Engineer: The target is the RelE/StbE family addiction module toxin from Treponema pedis: MTVVLTNAAKKNLKALDKTAAKEIIKYLREIERLENPKIKGKSLKGNLSGLWRYRVMNYRILCRILEDKMIIYVIKIGHRKDVYSRIPVQV

The starting antibody Fv, with its heavy chain (HC) and light chain (LC) each numbered sequentially, is: VH: EVKLVESGPELKKPGETVKISCKASGFTFTDYRMNWVKQAPGKGLKWMGWINAYTGIPTYADDFKGRFAFSLETSASTAYLQINNLKNEDTATYFCARMDFWIDDSVYWGQGTTLTVSS VL: DIVMTQAPATLSVTPGDRVSLSCRASQSENVSVYWYQQKSHESPRLLLKYDGSLESGIPSRFSGSGSGSDFTLTINSVEPEDVGMYYCQNGNPLSPTFGGGTKLEIK

Analyst: Every structure and binding outcome here is a computed prediction, with nothing measured experimentally.

Engineer: The first variant pairs HC Asp31 to Phe with LC Asp51 to Asn. Asp31 contacts target Arg29 and forms a salt bridge with target Arg33, while Asp51 forms one with target Lys14. Is there any binding penalty?

Analyst: Yes, a large predicted penalty, so the starting design remains the baseline. No reliable pose emerges. Removing two acidic partners of basic target residues may be responsible, but the swaps can't be judged separately.

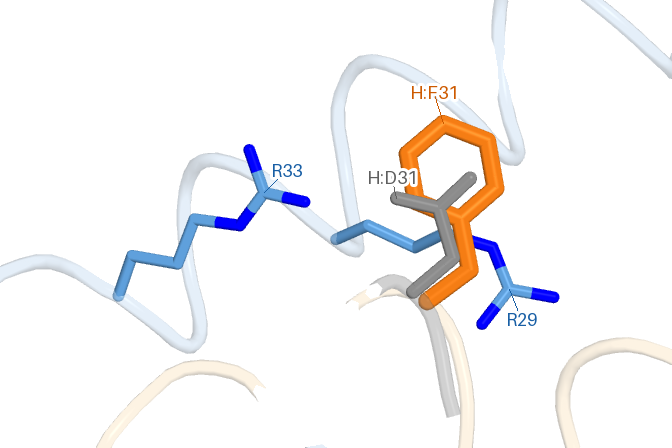
HC Asp31 to Phe, overlaid on the earlier pose near target Arg29 and Arg33, with the old side chain gray, the new one orange and target residues blue. Throughout, dashed lines are the polar contacts of just the one model drawn; the text follows the consensus of the predictions, so the two can differ.

Engineer: HC Trp102 lies against target Val3, Leu5, Ile25, Leu28 and Arg29. Does Trp102 to Tyr strengthen or weaken the complex?

Analyst: Neither, as modelled, so Trp stays. Tyr keeps Val3, Leu5 and Ile25 but loses Leu28 and Arg29. A smaller aromatic ring apparently covers enough of this hydrophobic patch.

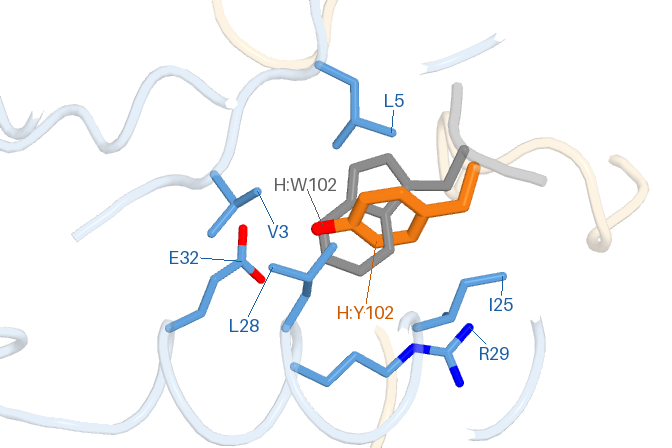
HC Trp102 to Tyr among target Val3, Leu5, Ile25, Leu28 and Arg29.

Engineer: LC Asn30 rests on target Thr6. How does binding shift, if at all, with Asn30 to Asp?

Analyst: Predicted binding shifts upward, and this becomes the baseline. Asp keeps Thr6, adds contact with target Asn7 and hydrogen bonds to the backbone of Asn7 and Ala8. A carboxylate is a good acceptor for backbone NH groups, which may explain the gain. LC Val31 loses its bond to Asn7, but HC Arg33, Trp50 and Asn52 gain contacts along target Thr2 through Val4.

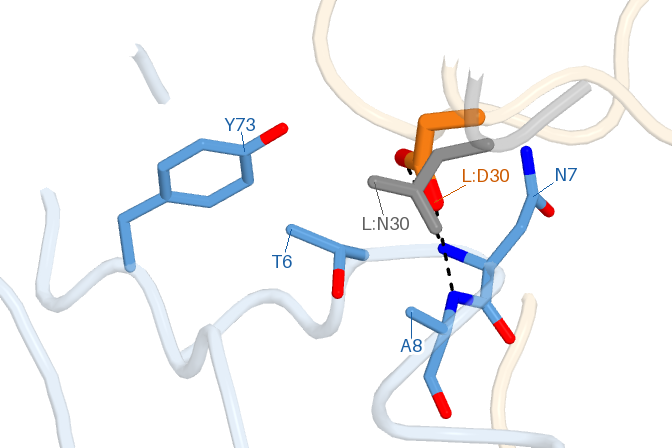
LC Asn30 to Asp near target Thr6, Asn7 and Ala8, with the old binder overlaid on the new pose.

Engineer: HC Tyr54 leans on target Arg33. Does Tyr54 to Trp retain, exceed or fall short of the baseline's binding?

Analyst: It retains it in the prediction, and Tyr stays. Trp rests against the same arginine, so the larger ring seems to add little. Elsewhere, HC Trp102 trades target Arg29 for Lys10, and contacts with target Leu13 and Lys14 drop away.

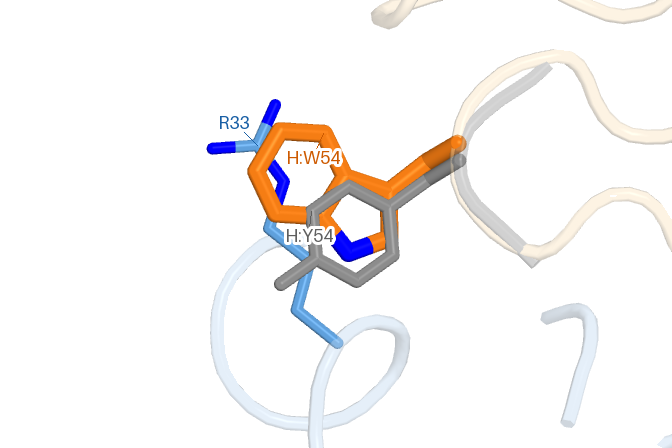
HC Tyr54 to Trp beside target Arg33.

Engineer: HC Phe101 hydrogen bonds through its backbone to target Lys10, and LC Leu94 touches target Val4, Ile71 and Tyr73. Any penalty from combining Phe101 to Tyr with Leu94 to Ile?

Analyst: Yes, binding is predicted to weaken, so neither is kept. Ile94 has the same partners, but Tyr101 only grazes Lys10, and LC Gly91 loses its backbone bond to that lysine. A looser hold on Lys10 could be the cost, though either swap might cause it.

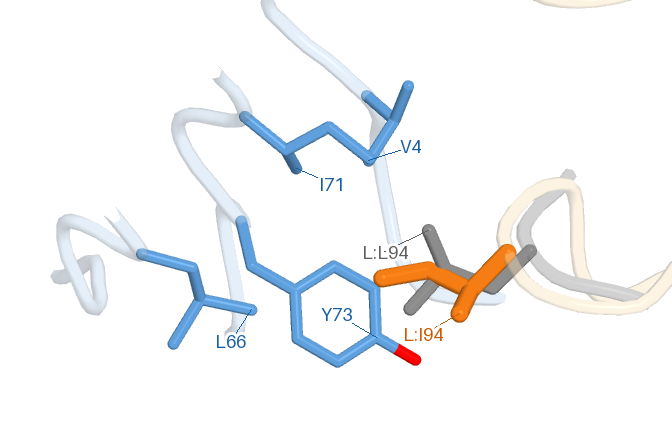
LC Leu94 to Ile among target Val4, Leu66, Ile71 and Tyr73.

Engineer: HC Asp100 has no consistent target contact, and LC Tyr34 just brushes target Lys10. Does Asp100 to Gln with Tyr34 to Lys strengthen or weaken the complex?

Analyst: It greatly weakens the predicted complex, and both are dropped. The pose is too uncertain to read contacts from. Both swaps make the binder more positive, which plausibly suits this lysine- and arginine-rich site poorly.

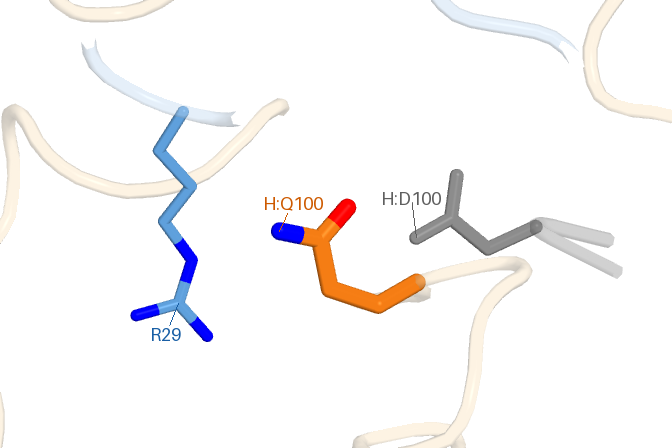
HC Asp100 to Gln, shown with target Arg29.

Engineer: How does binding shift with LC Tyr34 to Phe alone, given that faint contact with target Lys10?

Analyst: It shifts downward in the model, so Tyr stays. Phe makes no lasting target contact, and LC Ser32 comes off target Asn7, although LC Tyr50 gains a bond to target Lys14. The hydroxyl may help position its neighbours, but the direct contacts don't explain the loss.

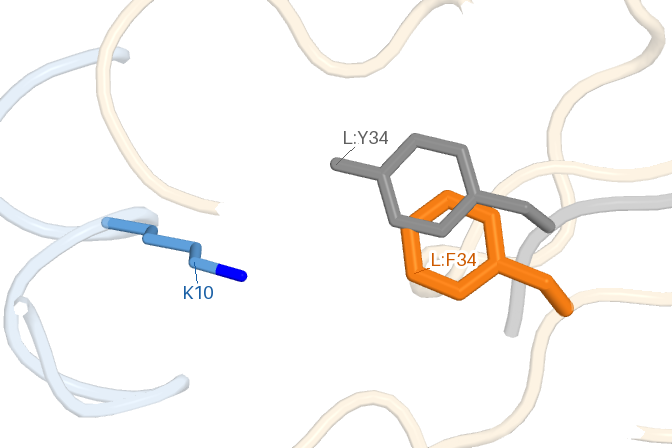
LC Tyr34 to Phe, shown with target Lys10.

Engineer: LC Asp30 touches target Thr6 and bonds to the backbone of Asn7 and Ala8. Does Asp30 to Leu match, exceed or fall short of the baseline?

Analyst: Its computed binding falls short, and Asp stays. Leu lies against target Tyr73 instead, and the HC contacts that arrived with Asp30 disappear. Leucine's side chain can't accept hydrogen bonds, which suggests this position needs polar recognition more than hydrophobic bulk.

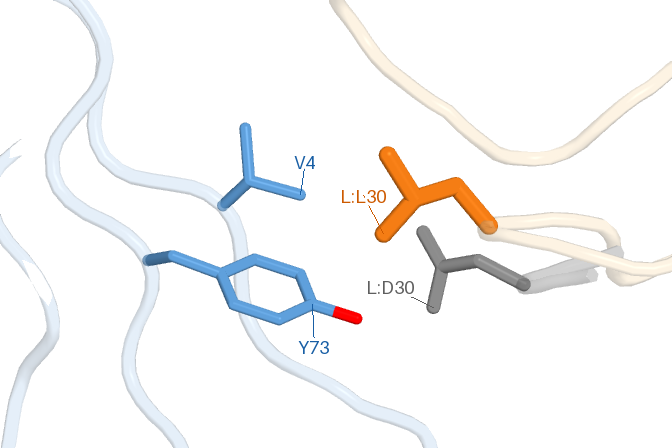
LC Asp30 to Leu with target Val4 and Tyr73, the old binder overlaid on the new pose.

Engineer: HC Thr55 only skims target Met1, Thr2 and Glu32. Any binding penalty from Thr55 to Val?

Analyst: None; it's a predicted bonus, and Val joins the baseline. It settles against target Glu32 and Arg33. Nearby, HC Asn52, Tyr54 and Ile57 gain packing with target Thr2, Arg29 and Met1 respectively, while HC Ile103 leaves target Leu13. Replacing a hydroxyl with a methyl probably suits the carbon stems of those charged side chains and lets the loop sit closer.

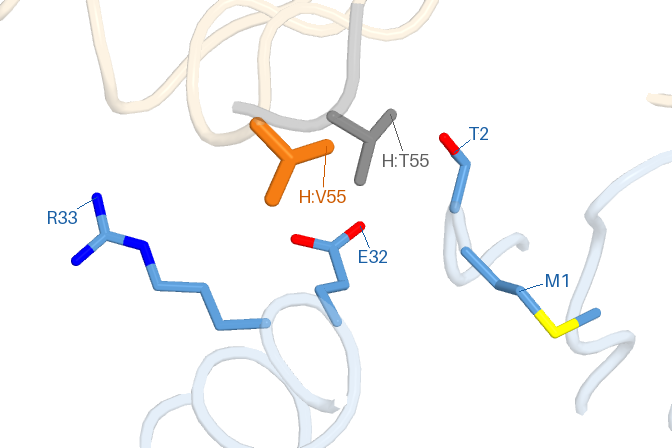
HC Thr55 to Val near target Met1, Thr2, Glu32 and Arg33.

Engineer: HC Asp31 now contacts target Arg29 only through a backbone hydrogen bond. Does Asp31 to Ser strengthen or weaken the complex?

Analyst: It is predicted to do neither, so Asp remains. Ser keeps that bond, and HC Phe101 gains a backbone bond to target Lys10. A main-chain interaction presumably survives a change to another small side chain.

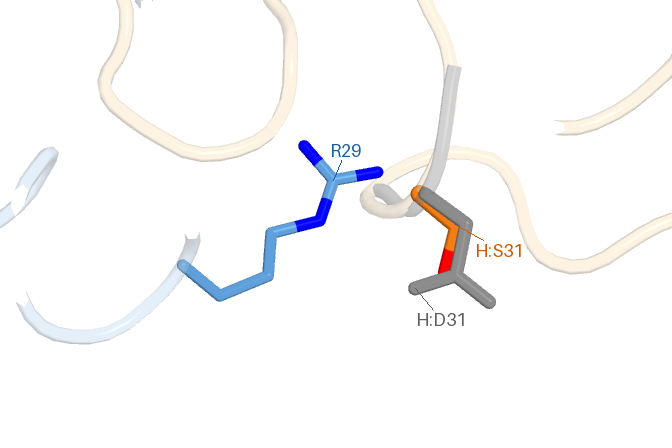
HC Asp31 to Ser beside target Arg29.

Engineer: Take HC Asp31 to Tyr with HC Trp50 to His. Asp31 has that bond to target Arg29, and Trp50 covers target Val4. Which way does binding move, if at all?

Analyst: Sharply downward in the prediction, and the baseline stands. The pose moves: Tyr31 packs and hydrogen bonds with target Arg33, His50 has no stable partner, and HC contacts with target Thr2 and Val3 are lost. Added bulk at 31, lost hydrophobic surface at 50, or both could be responsible.

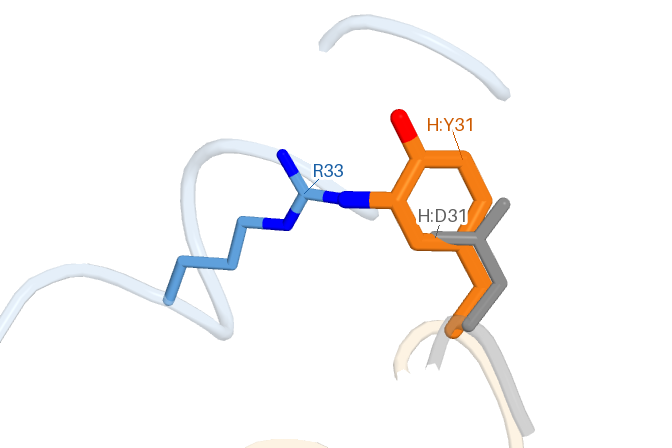
HC Asp31 to Tyr near target Arg33, with the old binder overlaid on the new pose.

Engineer: HC Ile103 now has only glancing contact with target Lys14 and Arg29. Does Ile103 to Val retain, exceed or fall short of baseline binding?

Analyst: It is expected to retain it, and Ile stays. Val lightly brushes target Ile25 and Arg29, while LC Tyr50 loses target Lys11. So loosely packed a side chain can probably spare a carbon.

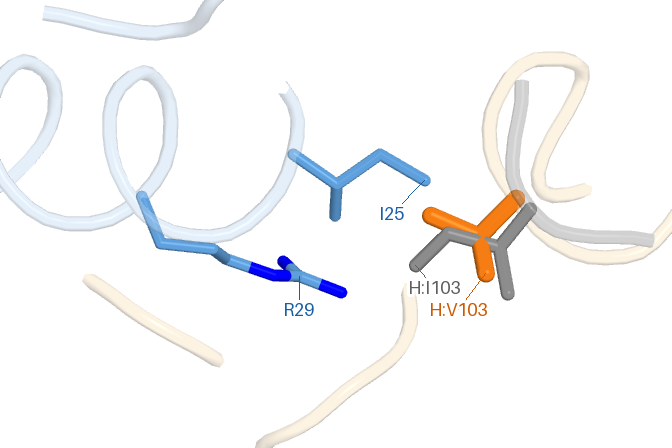
HC Ile103 to Val near target Ile25 and Arg29.

Engineer: HC Arg33 bonds to target Val3's backbone and forms a salt bridge with target Glu32, while lying near target Arg29. LC Gly91 hardly reaches target Asn7. Any penalty from HC Arg33 to Phe with LC Gly91 to Asn?

Analyst: None; predicted binding improves, and both enter the baseline. Phe33 lies on target Thr2 and Val4, and Asn91 hydrogen bonds to Asn7. HC Asp31 gains a salt bridge with Arg29, HC Trp50 moves from Val4 to target Thr2 and Ile71, and LC Asp30 gives up some contact with Asn7. Relief of repulsion between the arginines, new packing and the added bond could all contribute, so neither swap gets sole credit.

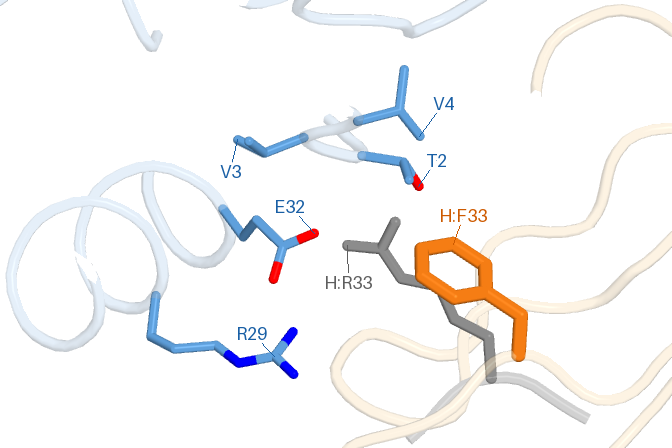
HC Arg33 to Phe among target Thr2, Val3, Val4, Arg29 and Glu32.

Engineer: HC Tyr54 now spans target Arg29, Glu32 and Arg33, hydrogen bonding to the last. Does Tyr54 to Glu strengthen or weaken the complex?

Analyst: It weakens the modelled complex severely and is discarded. Glu forms a salt bridge with target Arg33 but sits close to the negative Glu32. That repulsion and the lost ring packing likely outweigh the new bridge.

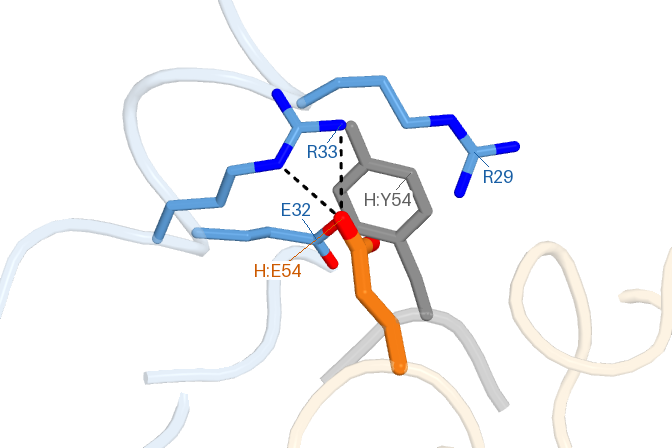
HC Tyr54 to Glu beside target Arg29, Glu32 and Arg33.

Engineer: Starting from those same tyrosine contacts, how does binding shift with HC Tyr54 to Trp on this baseline?

Analyst: It shows no real predicted shift, so Tyr stays. Trp covers the same residues, bonds to target Arg29's backbone and uses its own backbone to bond to target Arg33. A broad aromatic face seems to be what matters here.

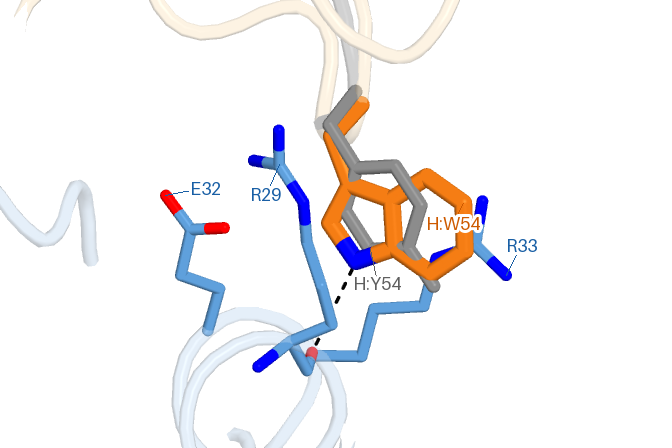
HC Tyr54 to Trp beside target Arg29, Glu32 and Arg33.

Engineer: HC Ile103 is back against target Leu13. Does Ile103 to Tyr match, exceed or fall short of the baseline?

Analyst: It matches it in computed binding and isn't carried forward. Tyr reaches target Leu13, Lys14 and Ile25, with a bond from its backbone to Lys14. The contacts don't explain why that wider reach brings no gain.

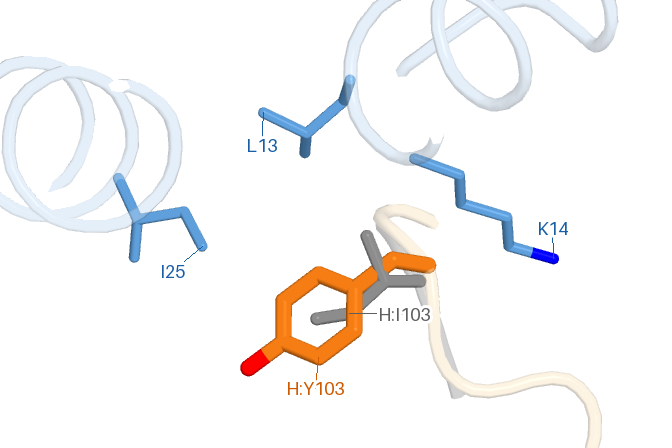
HC Ile103 to Tyr among target Leu13, Lys14 and Ile25.

Engineer: LC Asn91 hydrogen bonds to target Asn7. Any penalty from Asn91 to Asp?

Analyst: Yes, a predicted penalty, so Asn stays. Asp still bonds to Asn7, but LC Asp30 loses a bond to that residue and LC Asn92 loses one to target Tyr73. New contacts with target Lys14 don't compensate. A second carboxylate around Asn7 may disturb the hydrogen bond network.

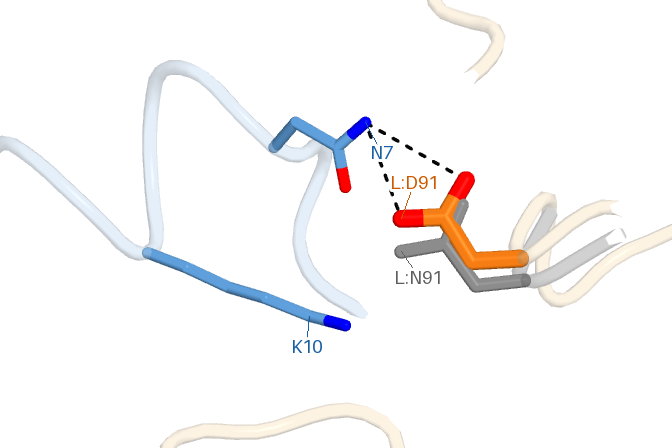
LC Asn91 to Asp near target Asn7 and Lys10.

Engineer: Which design is best overall?

Analyst: The one carrying HC Arg33 to Phe, HC Thr55 to Val, LC Asn30 to Asp and LC Gly91 to Asn. It is predicted to bind far better than the start, with a confidently modelled interface: VH: EVKLVESGPELKKPGETVKISCKASGFTFTDYFMNWVKQAPGKGLKWMGWINAYVGIPTYADDFKGRFAFSLETSASTAYLQINNLKNEDTATYFCARMDFWIDDSVYWGQGTTLTVSS VL: DIVMTQAPATLSVTPGDRVSLSCRASQSEDVSVYWYQQKSHESPRLLLKYDGSLESGIPSRFSGSGSGSDFTLTINSVEPEDVGMYYCQNNNPLSPTFGGGTKLEIK

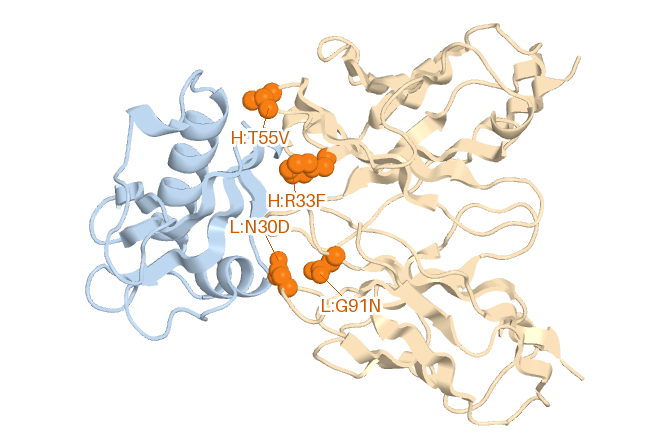
The whole final complex, with the target pale blue, the binder pale orange and side chains that differ from the start as orange spheres.

Engineer: What does this target want from a binder?

Analyst: The predictions favor hydrophobic cover over its first strand and neighbouring surfaces. HC Phe33, Trp50 and Phe101, with LC Pro93 and Leu94, cover target Thr2, Val4, Ile71 and Tyr73. An aromatic at HC 102, Trp or Tyr, meets target Val3, Leu5 and Ile25. Along the helix bearing target Arg29, Glu32 and Arg33, they favor an aromatic at HC 54 and Val at HC 55. Around target Asn7 they favor polar partners, Asp at LC 30 and Asn at LC 91, with Tyr kept at LC 34. HC 31 accepts Asp or Ser, and HC 103 accepts Ile, Val or Tyr.

They argue against Glu at HC 54, Leu at LC 30, Phe at LC 34 and Asp at LC 91. Making the binder more positive or putting a large ring at HC 31 also looks risky, though that evidence comes only from paired swaps. Although the site is basic, an added acid is favored only where its immediate neighbours suit it.